The starting design is a 94-residue helical minibinder that rests its third and fourth helices against an ArsR family transcriptional regulator from Lentisphaeria.

Target sequence: MLEKIIGSQSRAEIFRKLFTKDAPTFYLRKLAREAGFSAPVIHRELRNLLDLGLVHQNTDGNRINFSANRKHPLFPVICKLVEKTVHLEQ

Starting design: MIEELYKAILDVIAEMKKAGGDTTEIDKVKDKLVKLMGKVIGDDELIAKRRDELDGIIEELFVATPDSLPGADELFELMDAFMNAVDEVAEENQ

Folding the sequences together gives this model.
């Protein structure tokens, strides 16, 4: 459902992983593994989401981490969309 | 196969410079990769031990490479293939 609304399976998986109340962080190859896509695919999508201001990049030691921008006006809206589409897929 | 993918990464970066691309940030990260690979190339146990460090350098290289730079897509695919080969060696050396 979510991927059909969004029009991108990779973006839908990134939303499922990042746009939650916990607002977790991921480094690139961990997110790629958990989303089920290659690192280049996830990298390109993260770049698009960074450009939109929906995702933040941060350096923690020798790792570069990505997380949802919790202060973005769309953050609660996207979280709700993810939540509702998970419910409908039961 | 790791050595061949590593050399291909270096070759693509060189071609990007030759084509006039701005590789300033790429070169800084490439220098880190070259330094580490010089210590581990040809030794599967050392590659396995330094797997996380290699992974971090490759992630830096992804970030350092603009998507619009000619050759970027080829570089990204080689970097992914390289780390998949490193992961396989690391699993075999547990």
């Amino acid at each position: 459902m979510l991927e059909k609304i969004i029009g991108s399976q990779s973006r839908a998986e990134i939303f499922r992983k990042l746009f939650t109340k916990d607002a977790p962080t991921f480094y690139l190859r961990k997110l790629a593994r958990e989303a089920g896509f290659s690192a280049p695919v996830i990298h390109r999508e993260l770049r698009n989401l960074l450009d939109l201001g929906l995702v933040h990049q941060n350096t923690d030691g020798n790792r570069i981490n990505f997380s949802a921008n919790r202060k973005h006006p769309l953050f609660p809206v996207i979280c709700k969309l993810v939540e509702k589409t998970v419910h409908l897929e039961q | 196969m790791i050595e061949e993918l590593y050399k291909a990464i270096l070759d693509v970066i060189a071609e990007m410079k030759k084509a006039g691309g701005d590789t300033t940030e790429i070169d800084k990260v490439k220098d880190k990769l070259v330094k580490l690979m010089g210590k581990v190339i040809g030794d599967d146990e050392l590659i396995a031990k330094r797997r996380d460090e290699l992974d971090g350098i490759i992630e830096e290289l992804f970030v350092a490479t603009p998507d619009s730079l000619p050759g970027a897509d080829e570089l990204f695919e080689l970097m992914d293939a390289f780390m998949n080969a490193v992961d396989e060696v690391a699993e075999e050396n547990q």

The binder's F62 and F76 lie on a patch formed by the target's L28, A39, P40 and H43. Around them, binder carboxylates pair with target arginines: D55 with R29 and R63, E59 with R63, D73 with R44, and D87 with R29. All structures and changes in binding described here come from computation, not experiment.

## Mutant 1: E60->Q

The mutation E60->Q, in helix 3, is predicted to be beneficial. The glutamate only grazes the target's I64, and the glutamine lightly brushes both I64 and nearby N62. Removing a charge at this edge may help, though such faint contacts do not settle the reason. This mutant becomes the baseline.

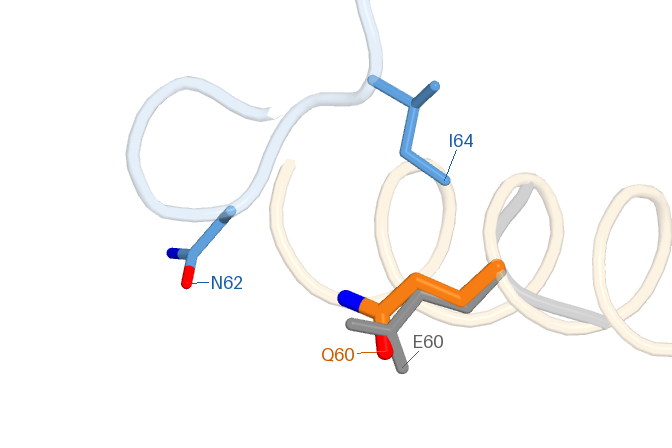
E60->Q beside target N62 and I64, with the old side chain in gray, the new one in orange and target residues in blue. These views use one predicted model apiece and draw its polar contacts as dashes; the discussion ignores those that don't recur across predictions.

## Mutant 2: Q60->M

With Q60->M, predicted affinity is essentially unchanged. Methionine settles against the target's I64, and the binder's E59 gains contact with target L28. The added packing brings no evident advantage, so Q60 stays.

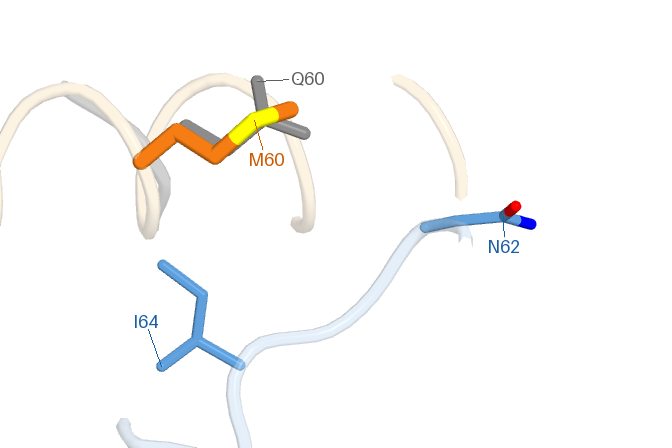
Q60->M near target N62 and I64.

## Mutant 3: D55->E/E59->Q/V63->A

The triple mutant D55->E/E59->Q/V63->A outperforms the baseline in silico. The longer E55 keeps the salt bridge to target R29 and lies against Y27 and R29, but gives up R63. Q59 also loses its salt bridge to target R63, while retaining a hydrogen bond to the backbone of I64. The small A63 largely withdraws from target I64, where valine had packed. On helix 4, the binder's D80 gains a salt bridge to target R29 and a hydrogen bond to the backbone of A39.

This comparison cannot assign credit to any one mutation. All three enter the baseline.

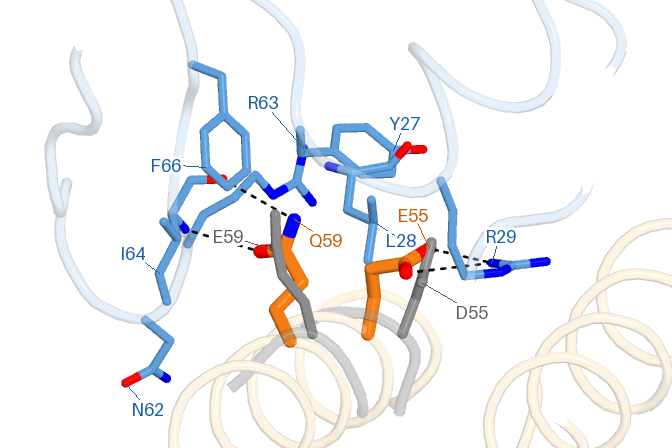
D55->E and E59->Q among target residues including Y27, R29, R63 and I64.

## Mutant 4: E55->Y

Predicted affinity decreases sharply with E55->Y. Tyrosine still lies against the target's Y27 and R29, but its neutral ring cannot form the salt bridge to R29. Packing alone apparently does not replace a carboxylate beside this arginine, and the extra bulk may add to the cost. E55 is retained.

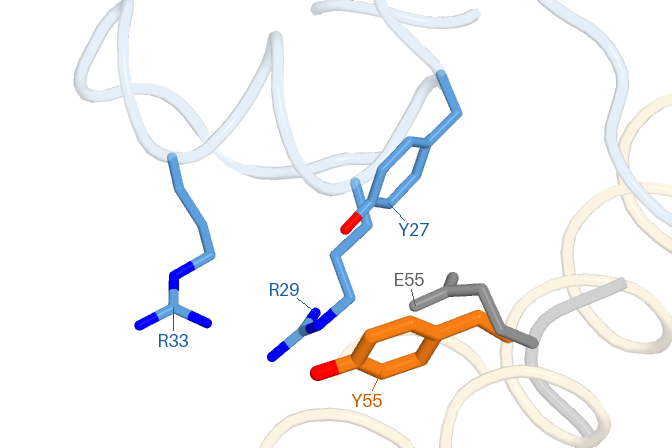
E55->Y with target Y27, R29 and R33.

## Mutant 5: Q59->N

The predicted effect of Q59->N is strongly negative. In the baseline, glutamine rests on the target's Y27 and hydrogen bonds to the backbone of I64, a strand residue. The mutant cannot be placed reliably on the target, so its contacts are unknown. Asparagine carries the same amide on a chain one methylene shorter, which suggests that reach matters here.

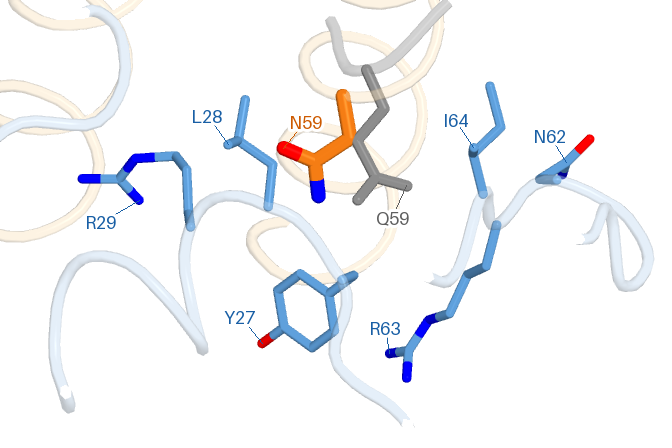
Q59->N amid target residues including Y27, R63 and I64.

## Mutant 6: R51->D/T65->I/E77->Y

Together, R51->D/T65->I/E77->Y are predicted to be neutral. D51 removes a positive charge from near the target's R29 and R63 but finds no lasting partner. In the binder's loop, I65 makes a backbone hydrogen bond to target R47, while D67 loses its bond to target H43. Y77 only skims target P40, on which the glutamate had rested. Gains and losses may cancel, or each may be small. None of the three is kept.

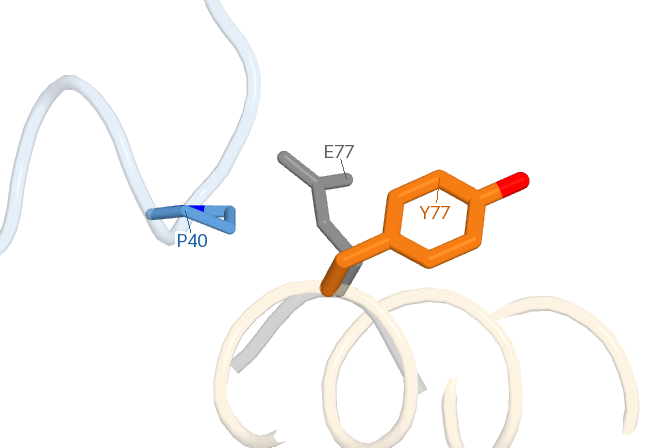
E77->Y next to target P40.

## Mutant 7: Q59->M

Q59->M underperforms the baseline by a wide margin in silico, and the model finds no dependable binding arrangement. Methionine is about as long as glutamine but lacks the polar tip that bonds to the backbone of target I64. Taken with the asparagine result, this implies that the position needs both length and hydrogen bonding.

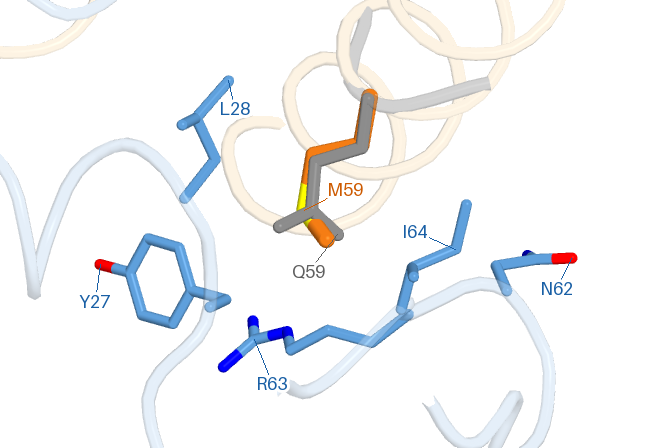
Q59->M laid onto the baseline pose, near target Y27, R63 and I64.

## Mutant 8: R51->Y

By the model, R51->Y leaves the design about as likely to bind as before. Tyrosine replaces a positive charge close to target R29 and R63 with a hydrogen bond to R29. That exchange looks favorable, but the binder's D80 loses its polar links to target R29 and A39, perhaps offsetting it. The baseline keeps R51.

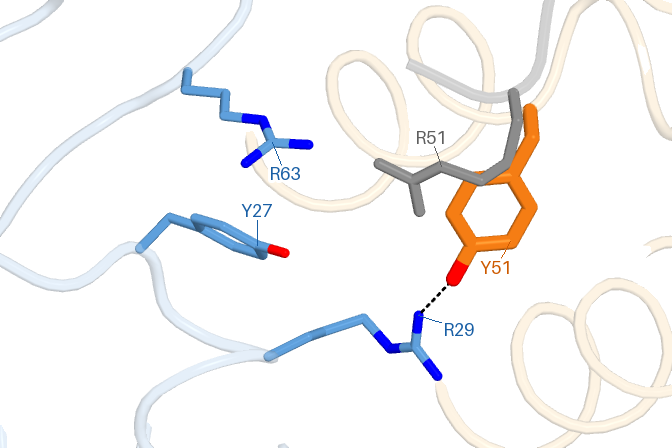
R51->Y beside target Y27, R29 and R63.

## Mutant 9: D80->Q

On helix 4, D80->Q is predicted to be highly deleterious. Aspartate forms a salt bridge with the target's R29 and a hydrogen bond with the backbone of A39, while fitting against A39 and P40. Glutamine preserves the packing, but loses the backbone bond and offers R29 only a hydrogen bond. A short, charged side chain seems best able to serve both partners at once.

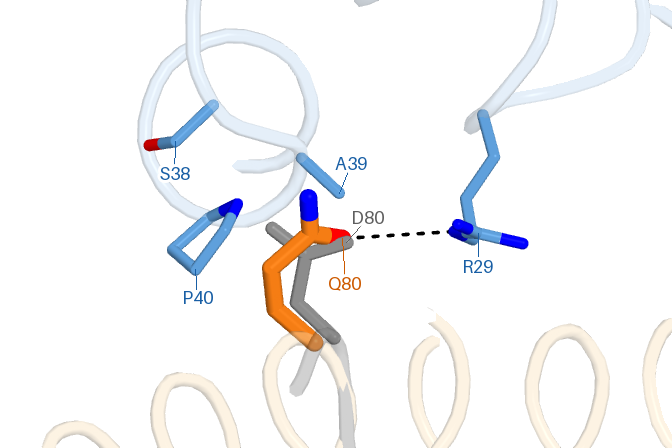
D80->Q with target R29, S38, A39 and P40.

## Mutant 10: F62->N

The F62->N mutant is much less likely to bind, by the model. The baseline's phenylalanine sits against the target's L28 and H43, whereas the mutant yields no trustworthy complex. A small polar amide is probably a poor substitute for a broad nonpolar ring on this patch.

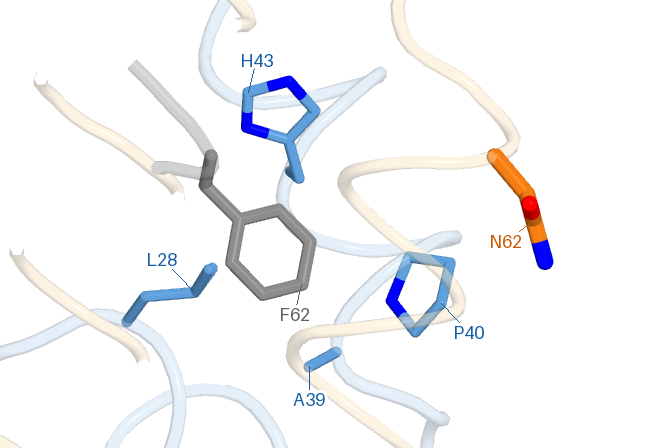
F62->N superimposed on the baseline pose, with target L28, A39, P40 and H43.

## Mutant 11: F76->L

F76->L has a negative predicted effect. Phenylalanine touches both P40 and H43 of the target, but leucine reaches only P40. The hydrogen bond from the binder's D67 to H43 also disappears. The ring may therefore both cover the histidine and hold it in position for D67, and F76 stays.

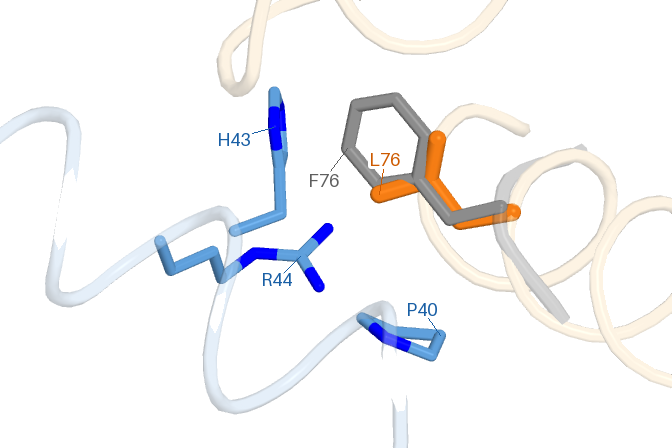
F76->L near target P40, H43 and R44.

## Mutant 12: F62->I

F62->I causes a large decrease in predicted affinity, and the binder's placement becomes uncertain. Unlike asparagine, isoleucine is hydrophobic, so polarity alone cannot explain the losses at this position. Its shorter, beta-branched side chain may be unable to span the target's L28 and H43.

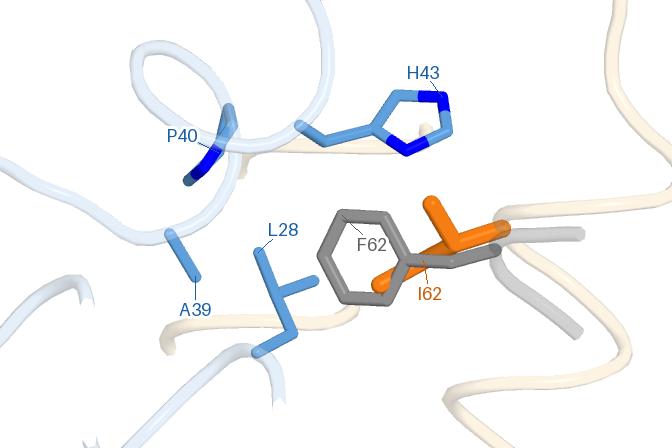
F62->I facing target L28, A39, P40 and H43.

## Mutant 13: D52->W

The predicted effect of D52->W is negligible. Aspartate's salt bridge to target R63 gives way to tryptophan packing against target Y27. The site appears to tolerate either kind of contact, and D52 remains in the baseline.

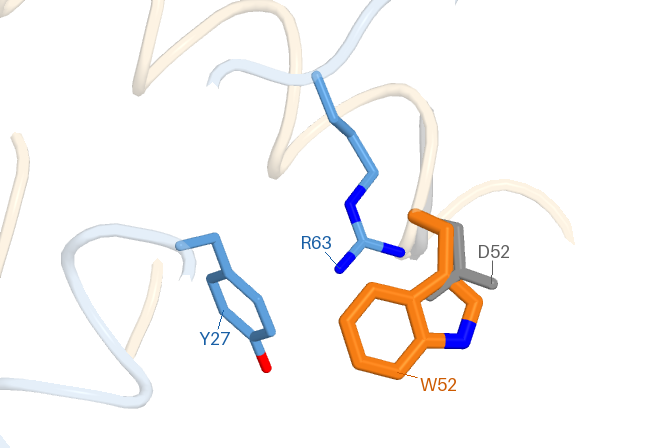
D52->W alongside target Y27 and R63.

## Mutant 14: F62->L

In silico, F62->L greatly underperforms the baseline. Leucine is nonpolar and avoids isoleucine's beta branch, yet it too leaves the complex poorly defined. The shared deficit of these replacements is most plausibly the size and flat aromatic face that phenylalanine presents to target L28 and H43.

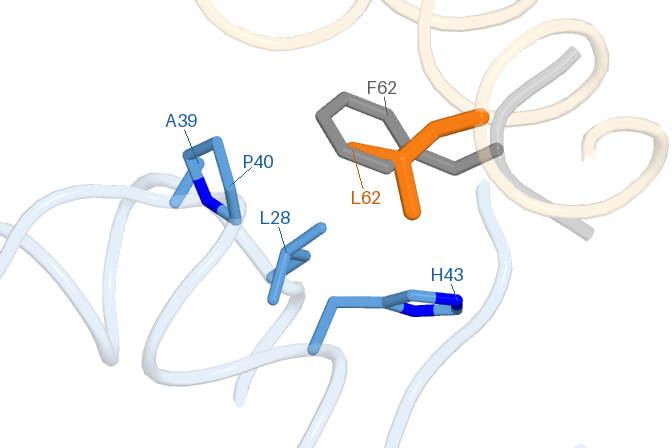
F62->L with target L28, A39, P40 and H43.

## Mutant 15: F62->L/D67->I/D80->N

The combination F62->L/D67->I/D80->N is predicted to be severely deleterious, with no reliable structure to inspect. Besides the ring, it removes two carboxylates: D67, which bonds to target H43 and R47, and D80, which bonds to target R29 and A39. Because F62->L alone produces a large predicted loss, the effects of the other two mutations cannot be read from this result.

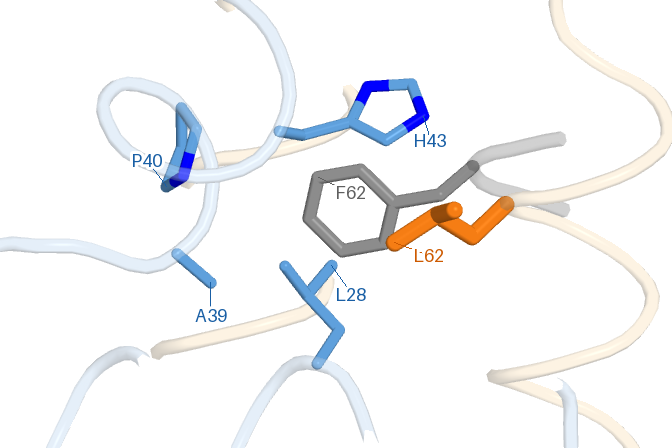
The F62->L mutation of the triple mutant, beside target L28, A39, P40 and H43.

## Mutant 16: Q59->E

Predicted affinity increases with Q59->E, which restores the starting residue. Glutamate keeps the hydrogen bond to the backbone of target I64 and trades packing on Y27 for a salt bridge to R63. The binder's E55 now pairs with that arginine too, although D80 loses its bond to the backbone of target A39.

Glutamate seems to supply the reach that asparagine lacks, the hydrogen bonding that methionine lacks and the charge that glutamine lacks. The gain in mutant 3 therefore probably comes from D55->E, V63->A or both. E59 is kept.

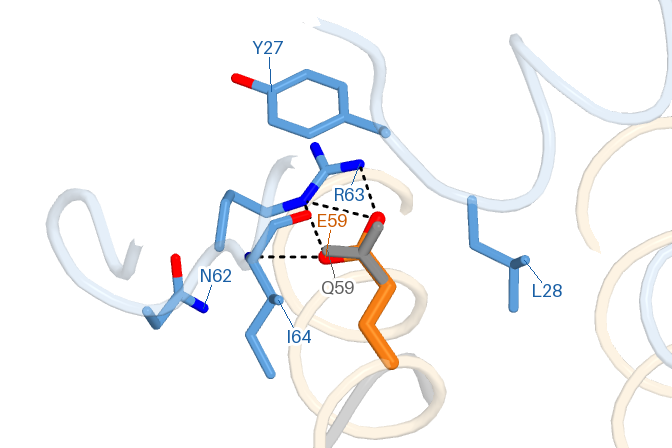
Q59->E among target Y27, L28, N62, R63 and I64.

## What the target wants from a binder

Mutant 16 is the best design of the series. It differs from the start by D55->E/E60->Q/V63->A, far outperforms it in silico, and has a confidently modelled interface.

Final design: MIEELYKAILDVIAEMKKAGGDTTEIDKVKDKLVKLMGKVIGDDELIAKRRDELEGIIEQLFAATPDSLPGADELFELMDAFMNAVDEVAEENQ

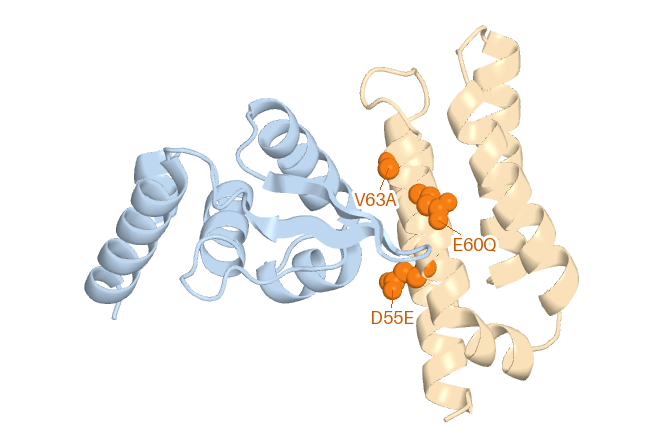
The final complex, with the target in pale blue, the binder in pale orange and the side chains that differ from the start as orange spheres.

The predictions favor an aromatic center surrounded by acidic side chains. At the center, the binder's F62 covers target L28 and H43, and F76 covers P40 and H43. On helix 3, glutamates at 55 and 59 engage the target's R29, R63 and I64 backbone, while the neutral Q60 bonds to the backbone of target N62. On helix 4, the short D80 pairs with target R29 and fits against A39 and P40. The binder's D67, D73 and D87 complete the rim by pairing with target R47, R44 and R29, respectively, though none is tested alone.

The predictions disfavor smaller, nonaromatic residues at binder positions 76 and especially 62, a shortened or nonpolar side chain at 59, and larger neutral replacements for the acids at 55 and 80. Extra hydrophobic packing at 52 or 60 brings no predicted gain, nor does removing the positive charge at 51.